The target was a DUF11 domain-containing protein from Streptomycetaceae, possibly a single domain of it.

Target sequence: MLTSPASAEAAWDSYSIDRQTVRPGETFTITMTLTNTETTDIVFSYEYIEPNWPMNVTPGIVEAVGCGGDVTDCSVSGKTAVFHPRVPIAPGDSRSVTFTARALPPPVPGSGPMRLSWSPYMYYEYDYTPGGPLHSRIHQAWVPQLTVETDYS

Starting nanobody, numbered sequentially along the chain: QVQLVESGGGSVQAGGSLRLSCAASGSISNILLLGWYRQAPGKQRELVAAIFEDGDTFYADFVKGRFTISRDNAKNTVYLQMNSLKPEDTAVYYCKAVEIDRDNPDGHTDYWGQGTQVTVSS

Structure prediction before any mutation:
């Protein structure tokens, strides 16, 4: 049984972003992977991503343009993506999803670079006891390297 | 503290409709989702429909467009409109609220209602 708190976070979450700097019109992709470290199937999973405040409420800067991966479905709206990774996820199996966004022109001419970061949410339900109540867990990632900076030069 | 109270369950013939309501009392300041779950005898409790804080909705595959989840403007009540009911929809239906709670080791707190029986006869 894998019971270490530190390994649980590291073992069942991973995140990557395919670039560190983005110019207006260019896209970038964040990949998020959920690994089932529970002892029973995950039977429902929801993942949510938007820029951290204040960029989530600042007009412009970035727009969500696509989502995909190993999902039952996903959608984008504004700066946000929502995913339902394909279920069931057996113990030890993983699902990877992708979020694609595009940098927009600077909000005001002469703006300096904008720094975007993300702290995605993962919520999932799993059945620890047959016939009993579902178990659930939420995890909000704190991933300092999950950042991109705009390049308005 | 937070209490969830379901209402609207009952018995109907196949093809009929029911509307379930769930009222939340108390303060929930950071809701991730409000949802309806069901459990038939001898089966695992399963998600039926959920509505998230941003208004996004999710439906289990077995719903197939027959049910609609909604939330009123006050955000304290969630509904499940159930149309074209089938005998296999017979179950106890539970309301659930998930609150993001950074002080909880699990990152959240689940609140469950006591359940309301739905019985669909052929």
């Amino acid at each position: 049984m894998l019971t270490s708190p530190a390994s649980a976070e590291a073992a069942w979450d991973s995140y990557s972003i395919d670039r560190q700097t983005v110019r207006p019109g260019e896209t970038f992709t964040i990949t998020m992977t959920l690994t089932n470290t529970e002892t029973t199937d995950i039977v429902f999973s929801y993942e949510y991503i938007e820029p951290n405040w204040p960029m989530n409420v600042t007009p412009g800067i970035v727009e969500a343009v696509g989502c995909g991966g190993d999902v039952t479905d996903c959608s984008v709206s504004g700066k946000t993506a929502v995913f339902h990774p394909r279920v069931p996820i057996a113990p030890g199996d993983s699902r990877s999803v992708t979020f694609t966004a595009r940098a927009l022109p600077p909000p005001v001419p002469g703006s300096g670079p904008m720094r975007l970061s993300w702290s995605p949410y993962m919520y999932y339900e799993y059945d620890y006891t047959p016939g009993g109540p579902l178990h659930s867990r939420i995890h909000q990632a704190w991933v300092p390297q999950l950042t991109v900076e705009t390049d308005y030069s | 503290q937070v209490q969830l109270v379901e209402s609207g369950g009952g018995s109907v013939q196949a093809g009929g409709s029911l509307r379930l309501s769930c009222a939340a009392s108390g303060s929930i300041s950071n809701i991730l989702l409000l949802g309806w779950y069901r459990q038939a005898p001898g089966k695992q409790r399963e998600l039926v429909a959920a509505i998230f804080e941003d208004g996004d909705t999710f439906y289990a595959d077995f719903v197939k467009g027959r049910f609609t989840i909604s939330r009123d403007n006050a955000k304290n009540t969630v509904y499940l409109q159930m149309n074209s009911l089938k005998p296999e929809d017979t179950a106890v239906y539970y309301c659930k609220a998930v609150e993001i709670d950074r002080d909880n080791p699990d990152g959240h707190t689940d609140y469950w209602g006591q359940g309301t029986q739905v019985t669909v006869s052929s």

All structures and outcomes here were computed, and none was tested experimentally.

The first variant combined three replacements in the binder: Leu33 to Arg in CDR1, with Asp106 to Glu and His108 to Asn in CDR3. The prediction: a much worse binder. Leu33 had packed against the target's Tyr123, Asp106 had grazed its Ile138, and His108 had hydrogen-bonded to its Ser136. No reliable binding arrangement emerged, and no single replacement could be blamed.

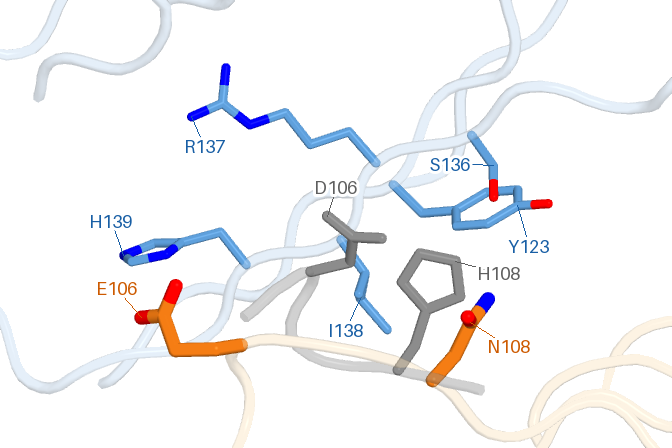
His108 to Asn and Asp106 to Glu near the target's Ser136, Ile138 and His139, with old side chains gray, new ones orange and target residues blue. Dashes in these pictures mark polar contacts in a single prediction; a bond that most other predictions lack is treated as absent in the text.

When Leu32 to Phe was modeled in CDR1, the complex was stabilized. Leucine had touched the target's Tyr46 and Tyr123; the larger ring also reached Tyr121 and Ile138, probably filling this aromatic patch more fully. The binder's Asp106 also gained a hydrogen bond to the target's His139. This became the best design so far.

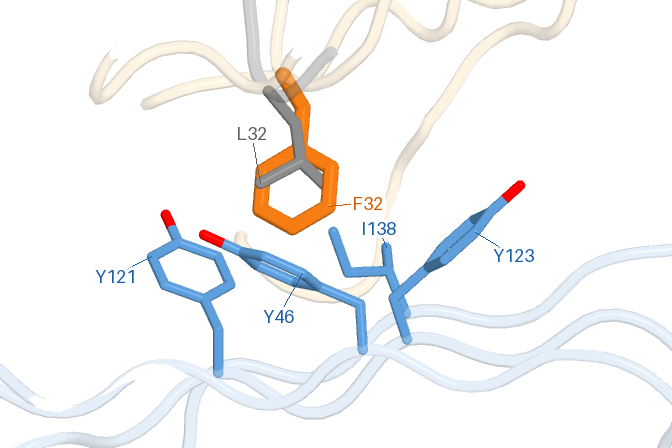
Leu32 to Phe among the target's Tyr46, Tyr121, Tyr123 and Ile138.

In the His108 to Arg variant, the binder's predicted hold was weaker. Arginine still bonded to the target's Ser136, adding a backbone hydrogen bond, and still touched Ile138, but lost histidine's packing against Arg137. A positive side chain may have been unwelcome beside that target arginine. His108 stayed.

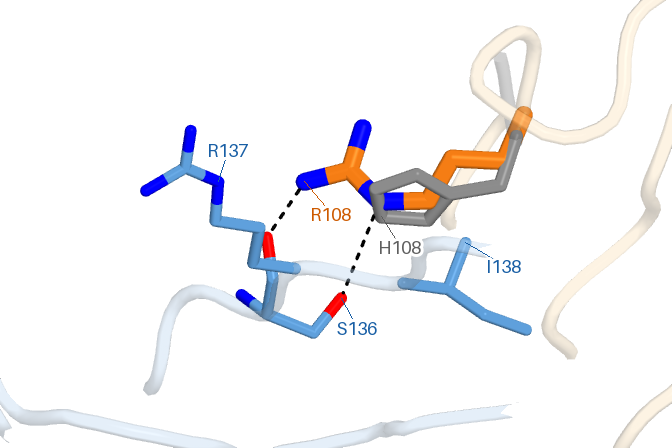
His108 to Arg beside the target's Ser136, Arg137 and Ile138.

Lys96 to Tyr, in CDR3, gave what was expected to be a far poorer binder, with no dependable placement on the target. Lysine had formed a salt bridge with the target's Glu125 and a hydrogen bond to Tyr123. A bulky, neutral ring could not supply that charge pairing, which likely explained the loss.

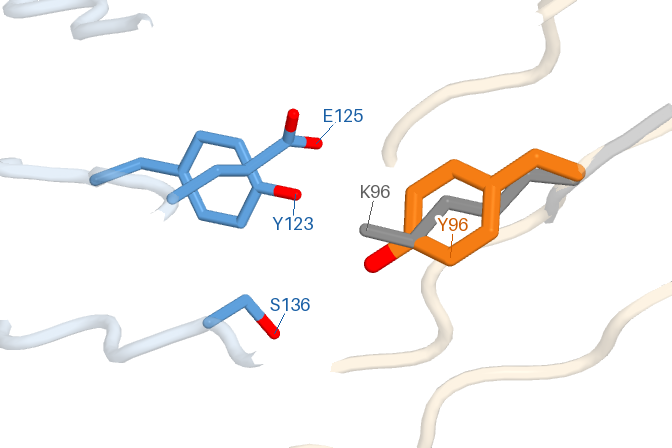
Lys96 to Tyr, laid onto the earlier pose, with the target's Tyr123 and Glu125.

Modeling Asp106 to Arg left the complex about as stable as before. Arginine kept contact with the target's His139, but gave up the hydrogen bond and lay near the like-charged Arg137. The contacts did not explain why this cost so little. Asp106 was retained.

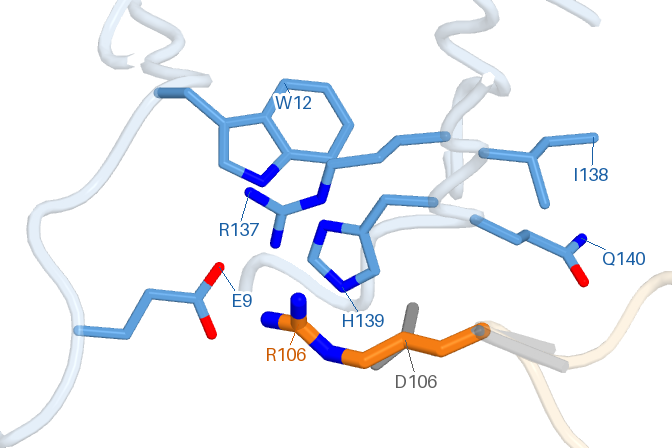
Asp106 to Arg near the target's Arg137 and His139.

With Asp106 to Glu alone, the computed hold was essentially unchanged. The longer acid reproduced both the hydrogen bond and the packing with the target's His139. The position seemed tolerant of length as well as charge, and the replacement was not adopted.

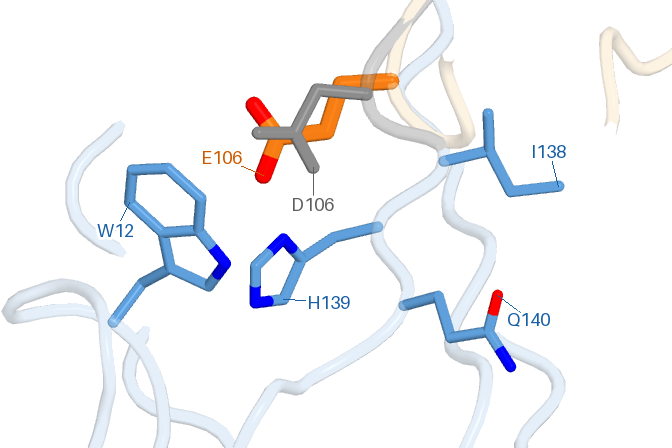
Asp106 to Glu beside the target's His139.

The next variant joined Phe32 to Pro, Asp54 to Thr in CDR2, and Lys96 to Asp. It was predicted to bind far worse, and its position on the target was uncertain. It removed the ring in the aromatic patch, replaced a hydrogen-bond partner of the target's Tyr46, and put an acid where lysine had paired with the target's Glu125. Any of these could have contributed.

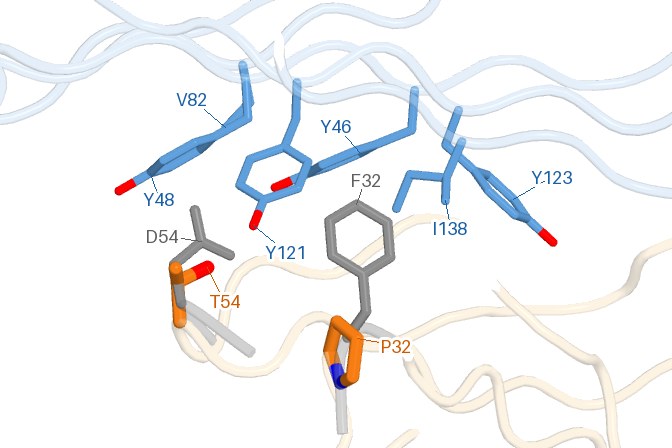
Phe32 to Pro and Asp54 to Thr, laid onto the earlier pose, with the target's Tyr46, Tyr121 and Tyr123.

When Leu33 to Pro, Asp54 to Arg and Pro105 to Val (CDR3) were modeled together, the complex became more stable. Arg54 traded the hydrogen bond to the target's Tyr46 for packing against Tyr48, a salt bridge with Glu50 and a hydrogen bond to Thr80. The binder's Asp56 took over the bond to Tyr46, and its Phe52 reached the target's Tyr123.

Pro33 still touched that tyrosine, Val105 only brushed the target's Gln140, and Phe32 lost much of its packing. Arg54's new contacts were a plausible source of the gain, though this variant could not separate the replacements. All three were carried forward in the best design so far.

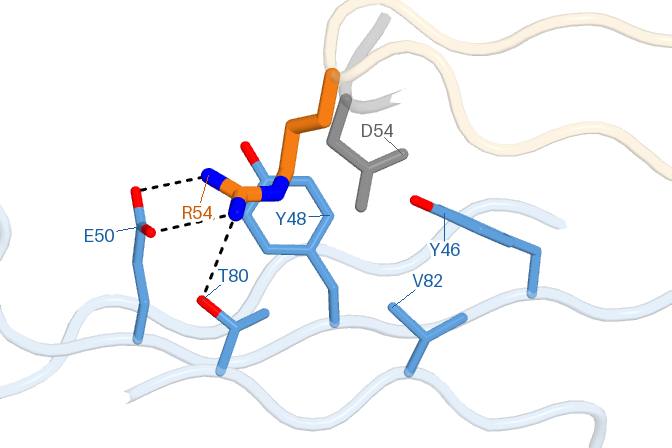
Asp54 to Arg with the target's Tyr46, Tyr48, Glu50 and Thr80.

In the variant with Phe52 to Leu, Asp56 to Glu and Phe58 to Leu, all in CDR2, the predicted hold was much weaker. The two rings had covered the target's Phe44, Tyr46, Tyr123 and His84, while Asp56 had bonded to Tyr46. Though each replacement was conservative, together they left no trustworthy complex.

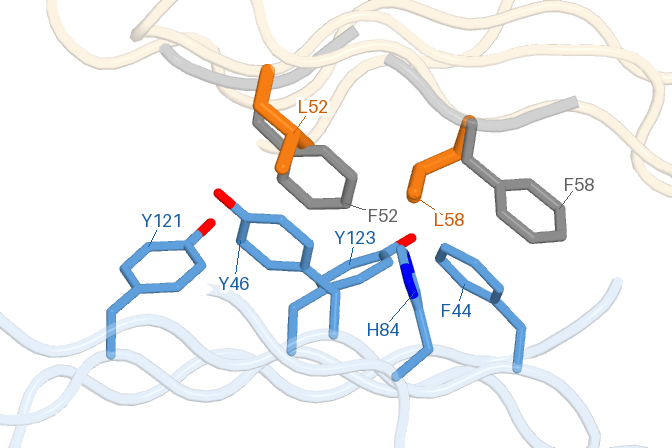
Phe52 to Leu and Phe58 to Leu, laid onto the earlier pose, with the target's Phe44, Tyr46 and His84.

Asp56 to Ser was forecast to make a much worse binder, with no settled binding mode. Aspartate had both packed against and hydrogen-bonded to the target's Tyr46. Serine, shorter and uncharged, may have been unable to sustain that contact.

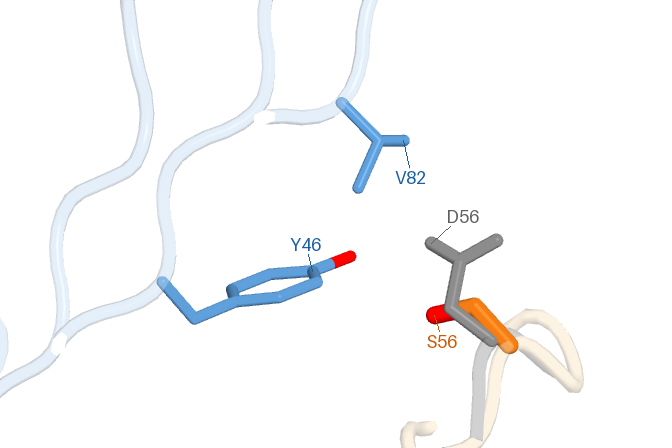
Asp56 to Ser, laid onto the earlier pose, with the target's Tyr46 and Val82.

When Arg54 to Gly was modeled, the complex was severely destabilized and its geometry became doubtful. Glycine had no side chain to meet the target's Tyr48, Glu50 or Thr80, and may also have loosened the loop.

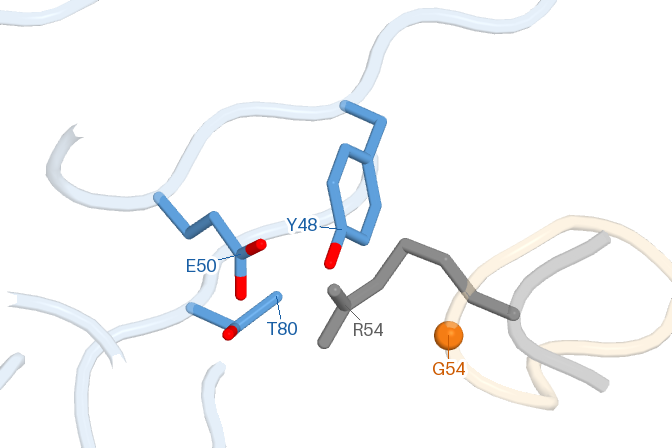
Arg54 to Gly with the target's Tyr48, Glu50 and Thr80.

In the Arg54 to Thr variant, the expected hold was also far weaker, again without a reliable arrangement. Threonine offered a hydroxyl but lacked the reach and charge to pair with the target's Glu50. Since aspartate had served here earlier, arginine was probably not the only option, but this design appeared to depend on it.

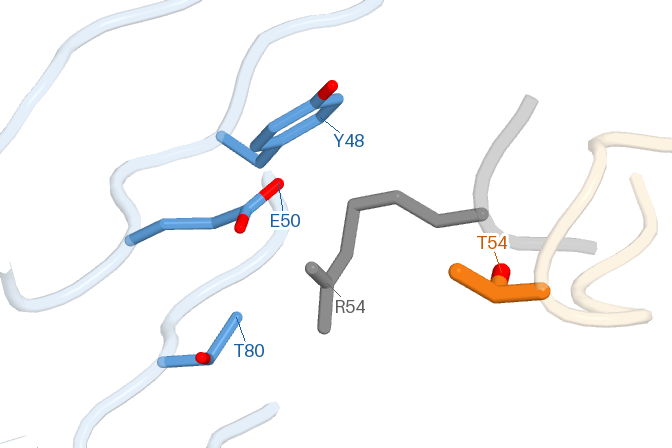
Arg54 to Thr with the target's Tyr48, Glu50 and Thr80.

Phe58 to Leu on its own yielded a much poorer predicted binder that could not be placed with certainty. Phenylalanine had rested against the target's Phe44 and His84. Leucine kept the hydrophobic character, so the ring's size and flat face probably mattered.

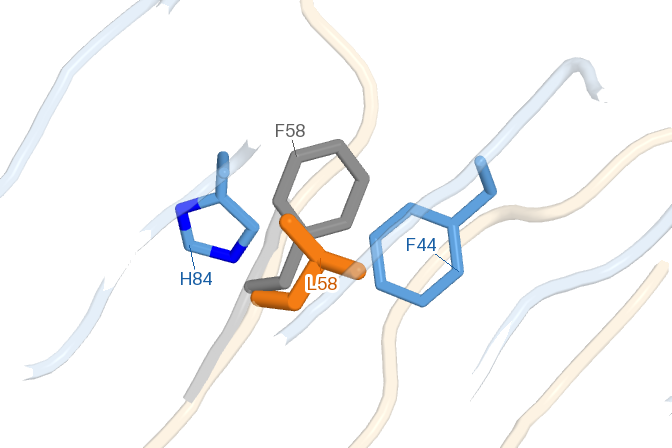
Phe58 to Leu, laid onto the earlier pose, with the target's Phe44 and His84.

Modeling Phe52 to Tyr, Arg54 to Tyr and His108 to Ser together greatly destabilized the complex, leaving no credible fit. The variant altered the ring against the target's Phe44, the charge paired with Glu50, and the histidine lying along Arg137 and Ile138. Their separate effects were unresolved.

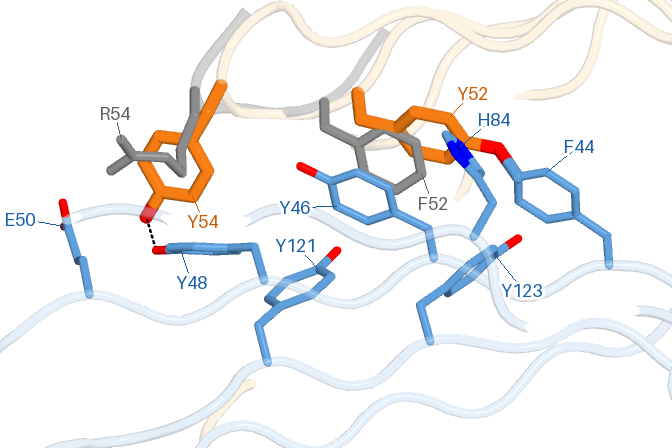
Phe52 to Tyr and Arg54 to Tyr with the target's Phe44, Tyr46, Tyr48 and Glu50.

With only Phe52 to Tyr, the computed hold was still much weaker and the docking uncertain. Phe52 had nestled against the target's Phe44, Tyr46 and Tyr123. The added hydroxyl may have lacked room or a polar partner among those rings.

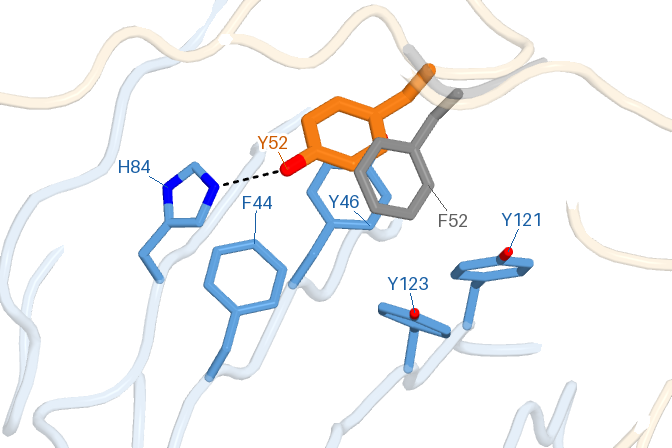
Phe52 to Tyr with the target's Phe44, Tyr46 and Tyr123.

Pro33 to Met produced a better binder, according to the prediction. Both residues packed against the target's Tyr123, but with methionine the neighboring Phe32 regained the target's Tyr46, Tyr123 and Ile138, while Phe52 lost Tyr123. Removing proline's backbone constraint may have let CDR1 settle back, as it had with leucine. This became the best design so far.

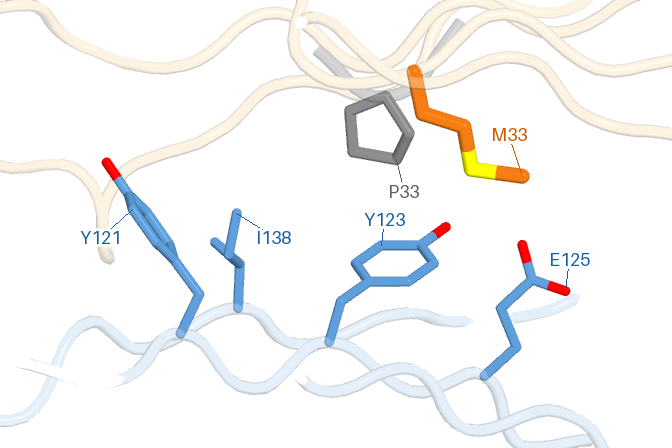
Pro33 to Met near the target's Tyr121, Tyr123 and Ile138.

When Val105 to Met was modeled, the complex was largely unaffected. Valine by then packed against the target's Tyr121, Ile138 and Gln140. Methionine kept Gln140 and exchanged the others for Trp142, apparently an even trade. Val105 stayed.

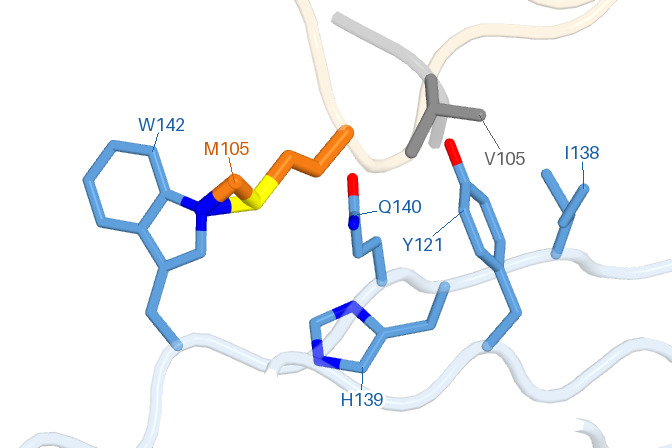
Val105 to Met with the target's Tyr121, Ile138, Gln140 and Trp142.

In the Glu53 to Asp variant, in CDR2, the predicted hold was about the same. Glutamate had only skimmed the target's Tyr121, and aspartate made no lasting contact, suggesting a peripheral position. The binder's Gln44 gained a hydrogen bond to the backbone of the target's Gly131, while Val105 lost the target's Ile138. Glu53 was kept.

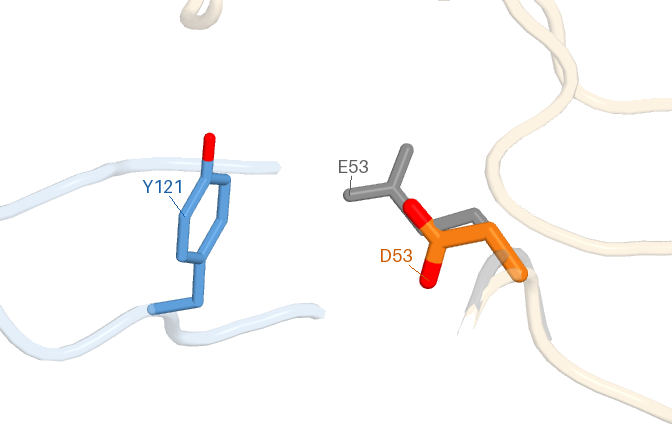
Glu53 to Asp near the target's Tyr121.

The best design overall carried Leu32 to Phe, Leu33 to Met, Asp54 to Arg and Pro105 to Val. It was predicted to bind far better than the starting nanobody, with a confidently modeled interface.

Final sequence: QVQLVESGGGSVQAGGSLRLSCAASGSISNIFMLGWYRQAPGKQRELVAAIFERGDTFYADFVKGRFTISRDNAKNTVYLQMNSLKPEDTAVYYCKAVEIDRDNVDGHTDYWGQGTQVTVSS

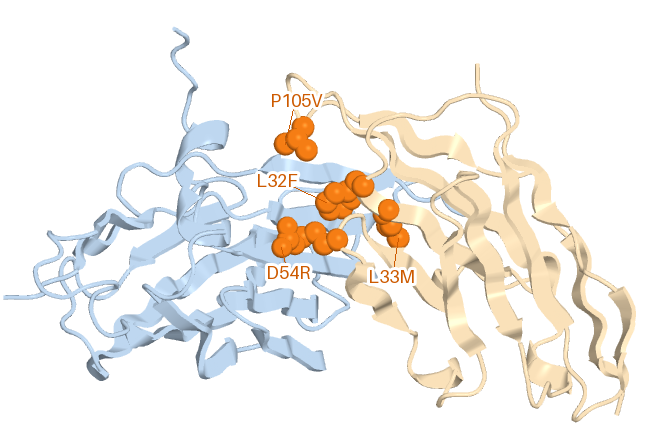
The final complex, with the target pale blue, the binder pale orange and side chains that differ from the start as orange spheres.

The predictions favored a binder that covered the target's aromatic strands with phenylalanines: Phe32 against Tyr46, Tyr121, Tyr123 and Ile138, Phe52 against Phe44 and Tyr46, and Phe58 against Phe44 and His84. At binder position 33, flexible, nonpolar methionine was preferred to proline.

Around this core, they favored Arg54 and Lys96 opposite the target's Glu50 and Glu125, Asp56 bonding to its Tyr46, and His108 beside its Ser136. The binder's Tyr37, Leu47, Val98 and Asp110 also made contacts but were never varied. Positions 53, 105 and 106 tolerated the single replacements tried.

The changes to avoid, by these predictions, were a hydroxyl on the ring at 52, leucine at 58, small neutral residues at 54 or 56, loss of the lysine at 96 and, less severely, arginine at 108.